# Editing a minibinder against an ATP-NAD kinase

The target is an ATP-NAD kinase from Halobacteriales, possibly a single domain of the enzyme. Its binding site is built largely from loops, with contributions from strands and helices, and mixes acidic side chains with nonpolar patches.

Target sequence: MAGEAVVTVVGERADAAADAVAAAGGVPLDGEDAVRRASSSEADLAVAAGAGADLNAAVADATAGRFREAIRPVLAVSVDGDPPVRAAFDVTLVTTEPARISEYALRTPDRRVAAFRADGVVVATPAGSREYANDAGGPILDPSTGVVVATPIAPFVTDADDWVLPERDLTLSVERNEGDVSLIVDGRDEGRVPHHAAIDVSRTGDLRLAVVDDSREVYRTRRPP

Starting binder, 84 residues long: SADEYIRRIKVFRRPSGRGSEDYARIRAARKVLRKFHIRFRQFQRRVDADPENGEAFYDELVREVERLIRENGLEDEFDIEFAD

A model of the two together, with the target as the first chain:
């Protein structure tokens, strides 16, 4: 690699991967900055960090340019038309206290897709489908499908549905709430959602991932806990 | 009912200040909060299915909440309030 590598780290082990990048002499980027740089005009690469990966080996391979490139969609998330933030993994609306039920609605431009009672809802990209959405009971999505999943968090009903939808033009809203609801984007708390706010989610670009041998675990189906 | 037990305990994340930029702690707190949502719903379902053992299930829930906070060093990230 010519010069100091700028390595974007994402995923469940992102903070450990950032430490490994710094220890290897690279410049780690993570979180919201990594997502904002995930466009074709930004030649950024991210090391995919999986649960079983040897992070030091994976970072060394990525820093040395030994990787396969994979493309993942990036979402734009806006509250009531405010300037959007980007999400590579997921967008979550959830009550700040457990067991506080709100009613959430999910819409496309054509129709109301669903309304349900739960502590929250998570919308996940294929990359994010292995994270909070999976913990909440949702499916793992193959990256090639071009879809997202909307999964209720702690739904009131036992047989709650998941909704698999195209990676575009989706609106979430809190129709009724018993307490404060937070917006969380790629694990970052973006604050409380105003009453009846519209959370618009659309596809805005791609995240380029450096896929190394050990990091491929991020993309494999895992057993539920 | 399960609602009566839930009213006895409130656990919630402290409001995030701009000076709380310890990334590792923020991620750890979020993981634990996800577990709280799941554990509380599981508790409610257990009580609904077996109300006679509700007190035992509630005691388990309280211990689990306290354990998750302590084991992760997150005592200053969460507030726990008890009614009565």
């Amino acid at each position: 690699m010519a010069g100091e590598a700028v390595v974007t780290v994402v995923g469940e082990r992102a903070d450990a991967a950032a430490d490994a990048v710094a220890a290897a002499g690279g410049v780690p980027l993570d979180g919201e900055d990594a997502v904002r740089r995930a466009s074709s005009s930004e030649a950024d690469l991210a090391v995919a960090a999986g649960a079983g990966a040897d992070l030091n080996a994976a970072v060394a391979d990525a820093t040395a340019g030994r990787f396969r490139e994979a493309i993942r969609p990036v979402l734009a998330v806006s509250v009531d038309g405010d300037p959007p933030v980007r999400a590579a993994f997921d967008v979550t609306l959830v009550t700040t206290e457990p067991a506080r039920i709100s009613e959430y609605a999910l819409r496309t431009p054509d129709r109301r897709v669903a309304a349900f009672r739960a502590d929250g809802v998570v919308v996940a990209t294929p990359a994010g489908s292995r994270e909070y959405a999976n913990d909440a009971g949702g499916p793992i999505l193959d990256p090639s499908t071009g879809v997202v999943v909307a999964t209720p968090i702690a739904p009131f009903v036992t047989d709650a549905d998941d909704w698999v939808l195209p990676e575009r033009d989706l609106t979430l809203s809190v129709e009724r709430n018993e307490g404060d609801v937070s917006l969380i984007v790629d694990g970052r708390d973006e604050g409380r959602v105003p009453h009846h706010a519209a959370i618009d989610v659309s596809r805005t670009g791609d995240l380029r991932l450096a896929v190394v041998d050990d990091s491929r675990e991020v993309y494999r189906t895992r057993r539920p806990p | 009912s399960a609602d009566e037990y839930i009213r006895r305990i409130k656990v919630f994340r402290r409001p995030s200040g701009r000076g709380s930029e310890d990334y590792a702690r923020i991620r750890a707190a979020r993981k634990v909060l996800r577990k709280f949502h799941i554990r509380f719903r599981q508790f409610q379902r257990r009580v609904d299915a077996d109300p006679e053992n509700g007190e035992a299930f509630y005691d388990e829930l309280v211990r689990e909440v306290e354990r998750l906070i302590r084991e992760n060093g997150l005592e200053d990230e969460f507030d726990i309030e008890f009614a009565d």

All structures and outcomes here come from computation, and none has been measured in the laboratory. Each round makes one edit to the template, meaning the best design so far. The starting binder meets the target mainly through its second helix.

## Round 1: Gln42Glu

What happens when Gln42, on that helix, becomes glutamate? Predicted affinity falls sharply, and the template is unchanged. Gln42 has no lasting contact with the target, yet the variant cannot be placed reliably. The contacts do not explain this, though repulsion from an acidic site is one possibility.

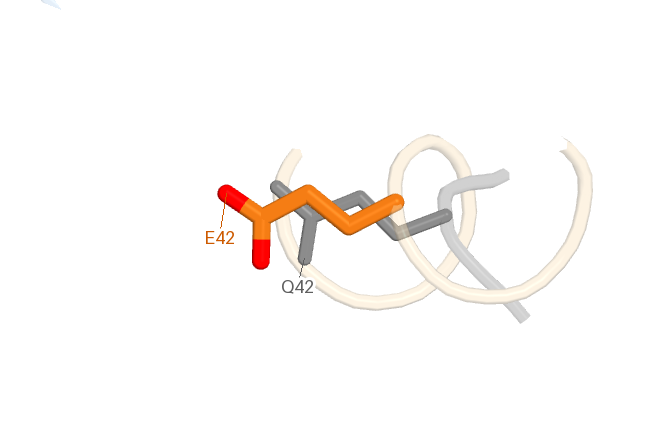
Gln42Glu is shown with the old side chain in gray and the new in orange; target residues, blue in other close-ups, are too distant to draw. Here and below, any dashes link polar atoms that lie close in one sampled model; a bond that most other predictions lack is treated as absent in the text.

## Round 2: His37Lys

How does lysine fare in place of the binder's His37, on the same helix? It ranks far lower and is dropped. Histidine nestles among the target's Val94, Pro98, Asp119 and Ile153, hydrogen bonding to Asp119 and the Thr95 backbone. With lysine, no dependable binding mode emerges. A flexible chain probably cannot reproduce the ring's combination of packing and directed bonds.

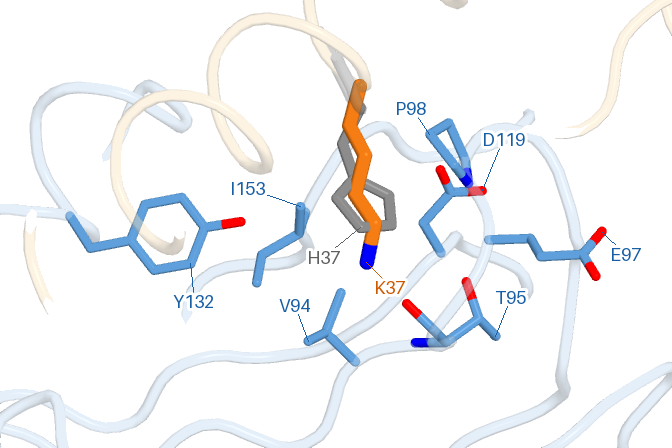
His37Lys is overlaid on the template's pose with target Val94, Thr95, Pro98, Asp119 and Ile153.

## Round 3: Ile38Arg

What does Ile38Arg do, one position along? It is predicted to be very harmful, so isoleucine stays. Ile38 only grazes the target's Asp135. Arginine could in principle pair with that acid, but the variant's placement becomes uncertain, for reasons the contacts leave open.

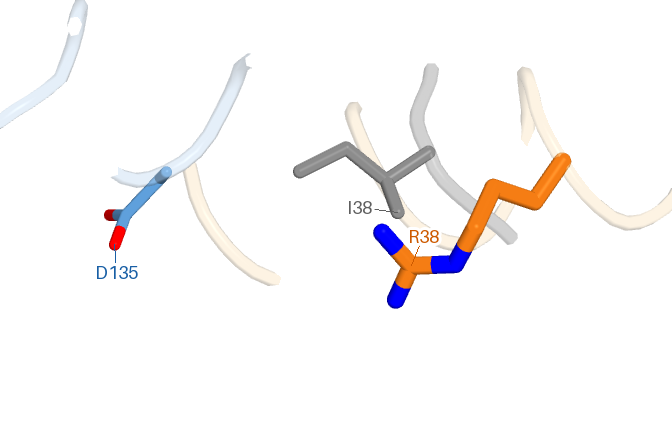
Ile38Arg appears beside target Asp135.

## Round 4: Phe40Val

What follows from exchanging Phe40, also on the second helix, for valine? The variant is predicted to bind much more weakly and is set aside. The ring rests against the target's Pro98 and Ala99, whereas valine yields no convincing complex. Aromatic rings stack well on proline, and valine may be too short to cover this loop.

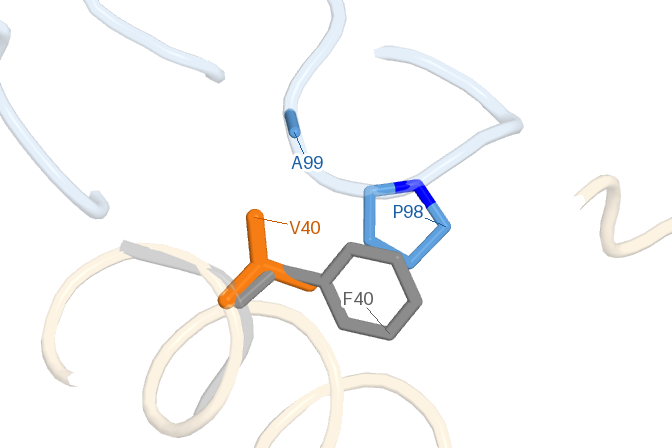
Phe40Val is overlaid on the template's pose with target Pro98 and Ala99.

## Round 5: Phe40Glu

And what of Phe40Glu? It too ranks far below the template. Packing on the target's Pro98 and Ala99 gives way to an uncertain arrangement, plausibly because a carboxylate is costly to bury against nonpolar side chains.

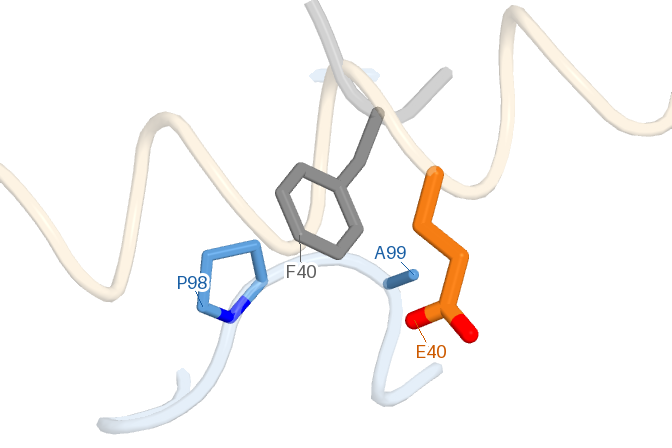
Phe40Glu is superposed on the template's pose beside target Pro98 and Ala99.

## Round 6: Arg41Thr

How does the binder respond to Arg41Thr, at the next helix position? Predicted affinity falls steeply, and arginine is retained. Arg41 forms a salt bridge with the target's Asp119, lies against Ile101 and Ala154, and hydrogen bonds to the backbone of Ala154 and Pro155. The threonine variant has no trustworthy placement, likely for want of that reach and charge.

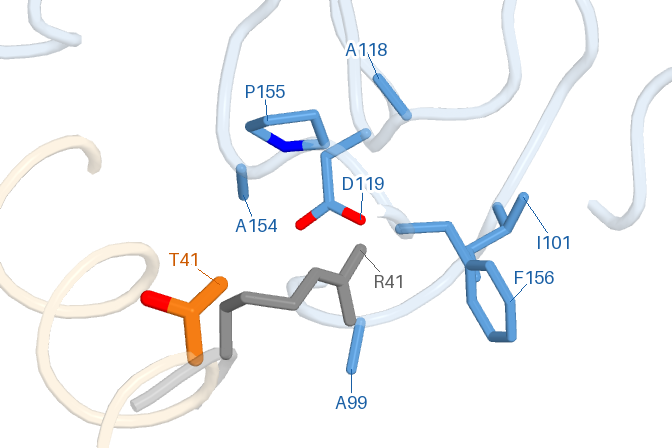
Arg41Thr is overlaid on the template's pose with target Ile101, Asp119, Ala154 and Pro155.

## Round 7: Leu33Phe

What comes of Leu33Phe, earlier in the helix? The variant is predicted to bind more tightly and becomes the template. Leucine just brushes the target's Thr96, while phenylalanine settles against Pro98, apparently filling spare room.

Nearby, the binder's Arg34 gains a backbone hydrogen bond with target Tyr132. Target Asp135 also acquires a salt bridge from the binder's Lys35 and packing from its Ile38.

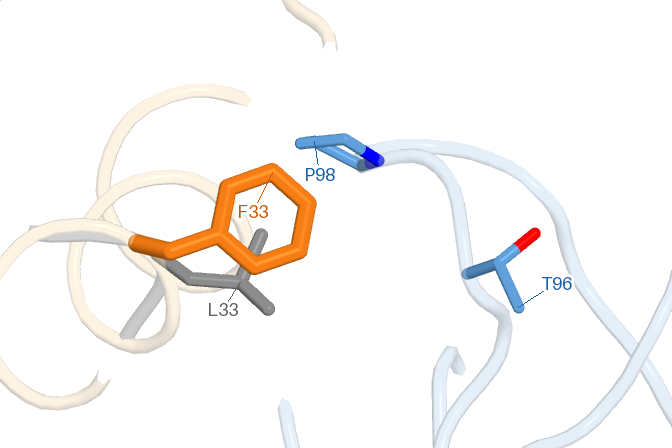
Leu33Phe is drawn with target Thr96 and Pro98.

## Round 8: Ile38Arg

How does Ile38Arg behave with Phe33 in place? Again it ranks far lower and is discarded. Ile38 now leans on the target's Asp135, and arginine again leaves the complex ill defined. An opposite charge nearby does not guarantee a useful salt bridge.

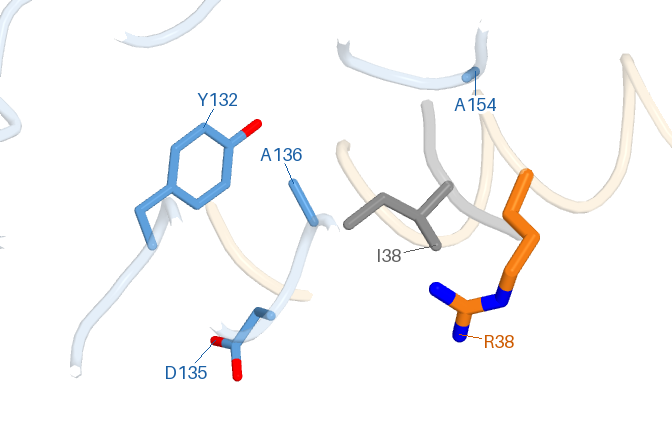
Ile38Arg appears with target Tyr132, Asp135, Ala136 and Ala154.

## Round 9: Phe40Asp

Where does Phe40Asp rank? It comes far lower, so phenylalanine remains. Without the ring on the target's Pro98 and Ala99, the binder cannot be positioned with confidence. Together with valine and glutamate, this suggests the patch needs a side chain that is both large and nonpolar.

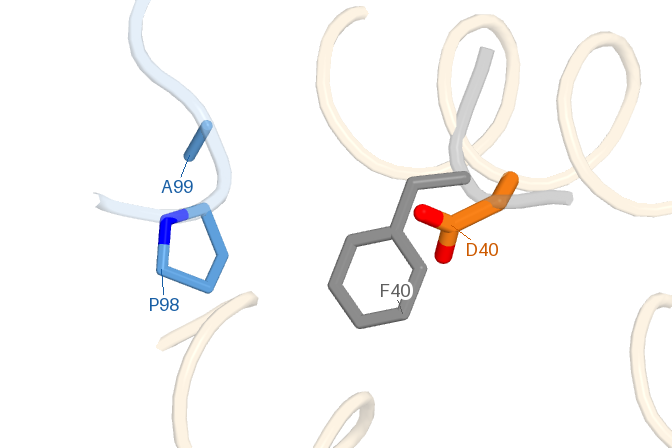
Phe40Asp is shown next to target Pro98 and Ala99.

## Round 10: His37Leu

What is the effect of His37Leu? The edit is predicted to be severely harmful and is not kept. Leucine cannot make histidine's hydrogen bonds to the target's Thr95 backbone and Asp119, and no reliable complex results. Since lysine fares poorly too, the pocket seems to need shape and polarity together.

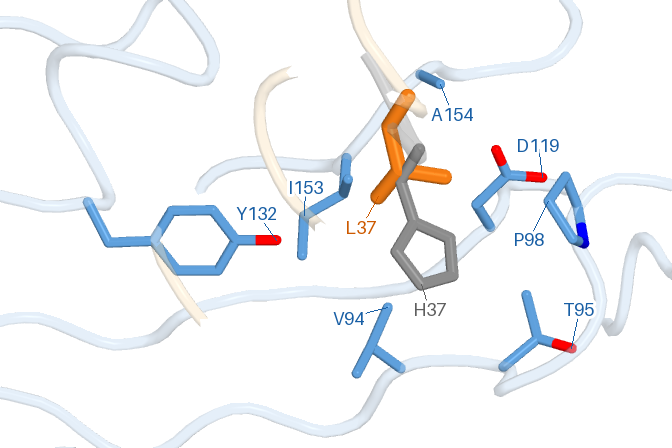
His37Leu is drawn among target Val94, Thr95, Pro98, Asp119 and Ile153.

## Round 11: Arg34Ile

What happens when isoleucine replaces Arg34 on the second helix? Predicted affinity rises greatly, making this the template. Arginine lies against the target's Tyr132 and shares a backbone hydrogen bond with it. Isoleucine reaches target Ile153, a hydrophobic partner that probably suits it better than it would a charged group.

The binder's other contacts shift as well. Its Arg30 picks up packing on target Ile184 and a salt bridge to Asp189, and its Lys31 pairs with target Glu131. Its Lys35 and Ile38 let go of target Asp135.

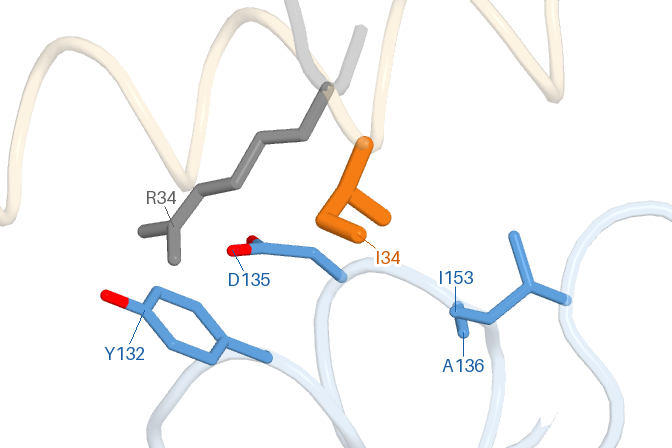
Arg34Ile appears with target Tyr132, Asp135, Ala136 and Ile153.

## Round 12: Arg30Tyr

How does Arg30Tyr compare, a helical turn earlier? It ranks higher and is carried forward. Arginine stretches across the target's Tyr132, Ile184 and Gly187 to pair with Asp189, while tyrosine keeps just the packing on Tyr132 and Ile184. The bridge from binder Lys31 to target Glu131 also disappears. Covering this patch with an uncharged group seems to matter more than those ion pairs.

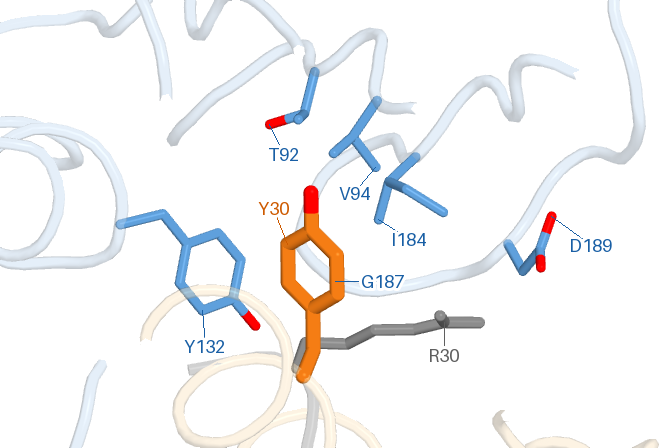
Arg30Tyr is shown with target Tyr132, Ile184, Gly187 and Asp189.

## Round 13: Val11Ile

What does Val11Ile do in the binder's first strand? It is predicted to be harmless but brings no gain, so the template stands. Valine skims the target's Thr96, Glu97 and Pro98, and isoleucine makes no consistent contact, as might be expected of a peripheral position. The binder's Arg41 loses its hydrogen bond to the target's Pro155 backbone without evident cost.

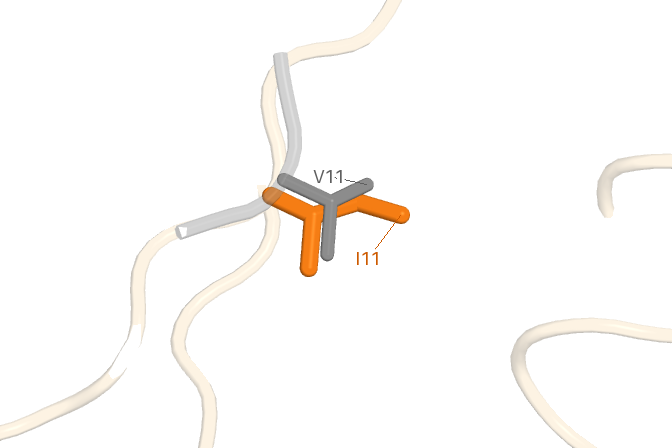
Val11Ile is shown alone, with no target residue near enough to draw.

## Round 14: Tyr30Val

What results from Tyr30Val, back on the second helix? The edit is predicted to be helpful and joins the template. Valine preserves the packing on the target's Tyr132 and Ile184 and adds Gly187, while the binder's Arg13 gains a salt bridge to target Asp189. An aliphatic side chain may fit this surface more snugly than a bulky ring.

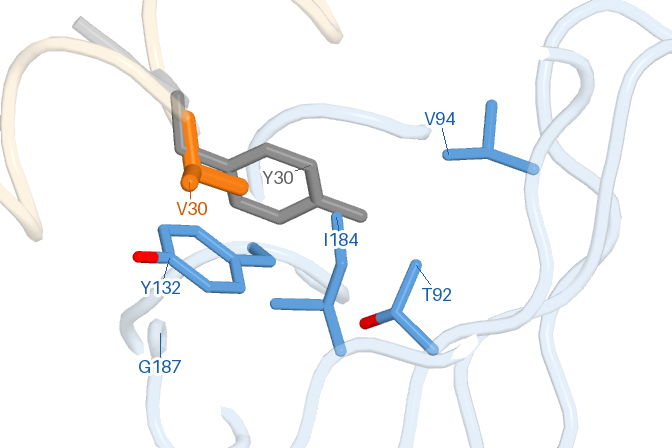
Tyr30Val is drawn with target Tyr132, Ile184 and Gly187.

## Round 15: Arg41Val

How does this template take Arg41Val? The variant is predicted to bind more weakly, so arginine stays. Valine touches the target's Ala99 and Ala154 but gives up the salt bridge to Asp119 and the backbone bonds to Ala154 and Pro155. The binder's Arg45 also loses its bond to the target's Val157 backbone. As with threonine, a short side chain appears unable to replace this polar network.

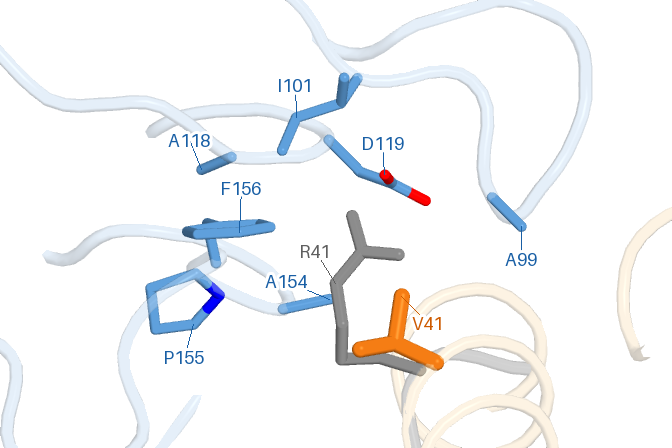
Arg41Val appears with target Ala99, Ile101, Asp119, Ala154 and Pro155.

## Round 16: Tyr23Phe

What changes with Tyr23Phe, near the start of the second helix? Predicted affinity holds roughly steady, and the template keeps tyrosine. Tyr23 contacts the target's Gly31 and Arg188 and hydrogen bonds to the Asp186 backbone. Phenylalanine, lacking the hydroxyl, meets target Phe89 instead, and the binder's Ile26 gains contact with target Gly187 and Arg188. The new packing may offset the lost bond.

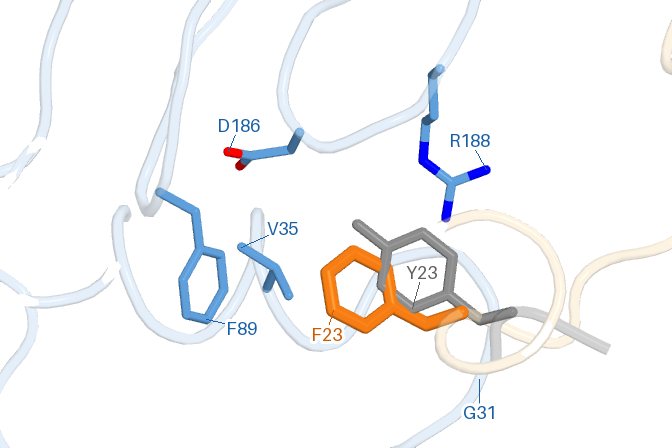
Tyr23Phe is shown with target Gly31, Phe89, Asp186 and Arg188.

## Round 17: Val30Leu

Where does Val30Leu land? It ranks about level with the template, which is retained. Both side chains cover the target's Tyr132, Ile184 and Gly187, suggesting that either aliphatic shape serves.

Other changes seem to cancel out. The binder's Ser16 gains a backbone hydrogen bond with target Asp189, and its Ile34 reaches target Asp135 and Ala136. Meanwhile, binder Tyr23 and Arg27 lose their hydrogen bonds with target Asp186 and Tyr132 respectively, and binder His37 loses packing on target Thr95.

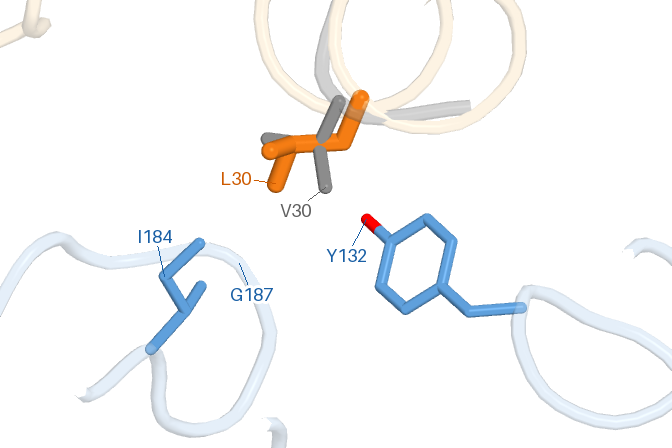
Val30Leu is drawn beside target Tyr132, Ile184 and Gly187.

## Round 18: Ala24Glu

What does glutamate do in place of Ala24, early in the second helix? Predicted affinity is about the same, and the edit is not adopted. Alanine scarcely reaches the target's Asp15, and glutamate only brushes its Gly11 and Arg222. This position probably lies too near the rim for the charge to matter.

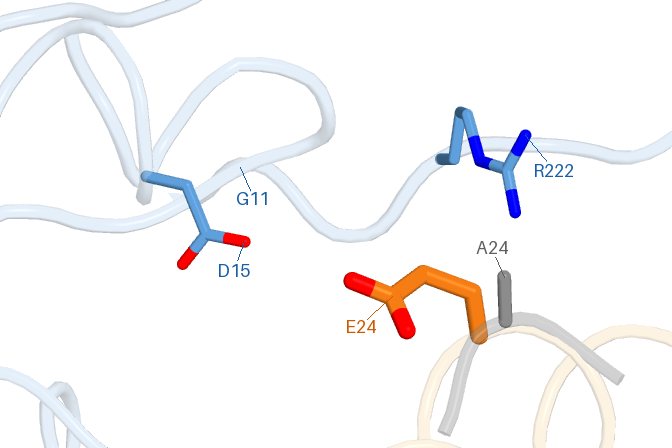
Ala24Glu appears with target Gly11, Asp15 and Arg222.

## The resulting design

The best design overall is the template from round 14. It differs from the start by Arg30Val, Leu33Phe and Arg34Ile, and is predicted to bind far more tightly.

Final sequence: SADEYIRRIKVFRRPSGRGSEDYARIRAAVKVFIKFHIRFRQFQRRVDADPENGEAFYDELVREVERLIRENGLEDEFDIEFAD

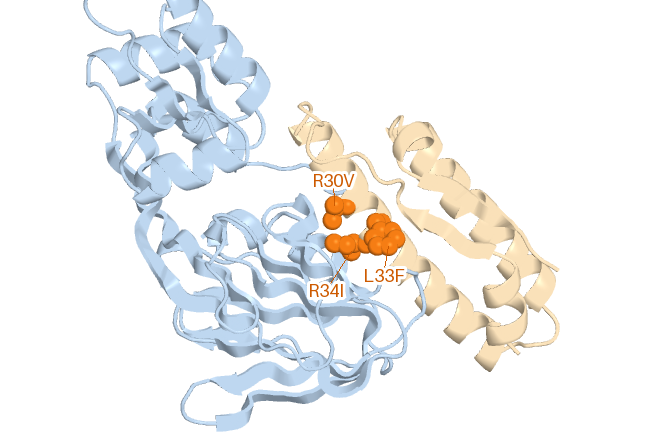
The whole final complex shows the target in pale blue and the binder in pale orange, with side chains that differ from the start as orange spheres.

## What this target wants from a binder

The predictions favor a helix that combines precise polar anchors with nonpolar packing. The binder's His37 and Arg41 both engage the target's Asp119 and nearby backbone, and neither tolerates the replacements tried. Binder Arg45 adds bonds to the target's backbone from Pro155 to Val157, though no edit tests it.

Around these anchors, the models prefer phenylalanines at binder positions 33 and 40, both against the target's Pro98. They favor isoleucine at position 34, against target Tyr132 and Ile153, and valine or leucine at position 30, over target Tyr132, Ile184 and Gly187. Binder positions 11, 23 and 24 each accept the one alternative tried.

The predictions argue against small or acidic residues at binder position 40, short ones at 41, arginine at 38 and glutamate at 42. They also caution against choosing positive charges simply because the target is acidic: arginine earns its place at 41, but nonpolar side chains rank higher at 30 and 34.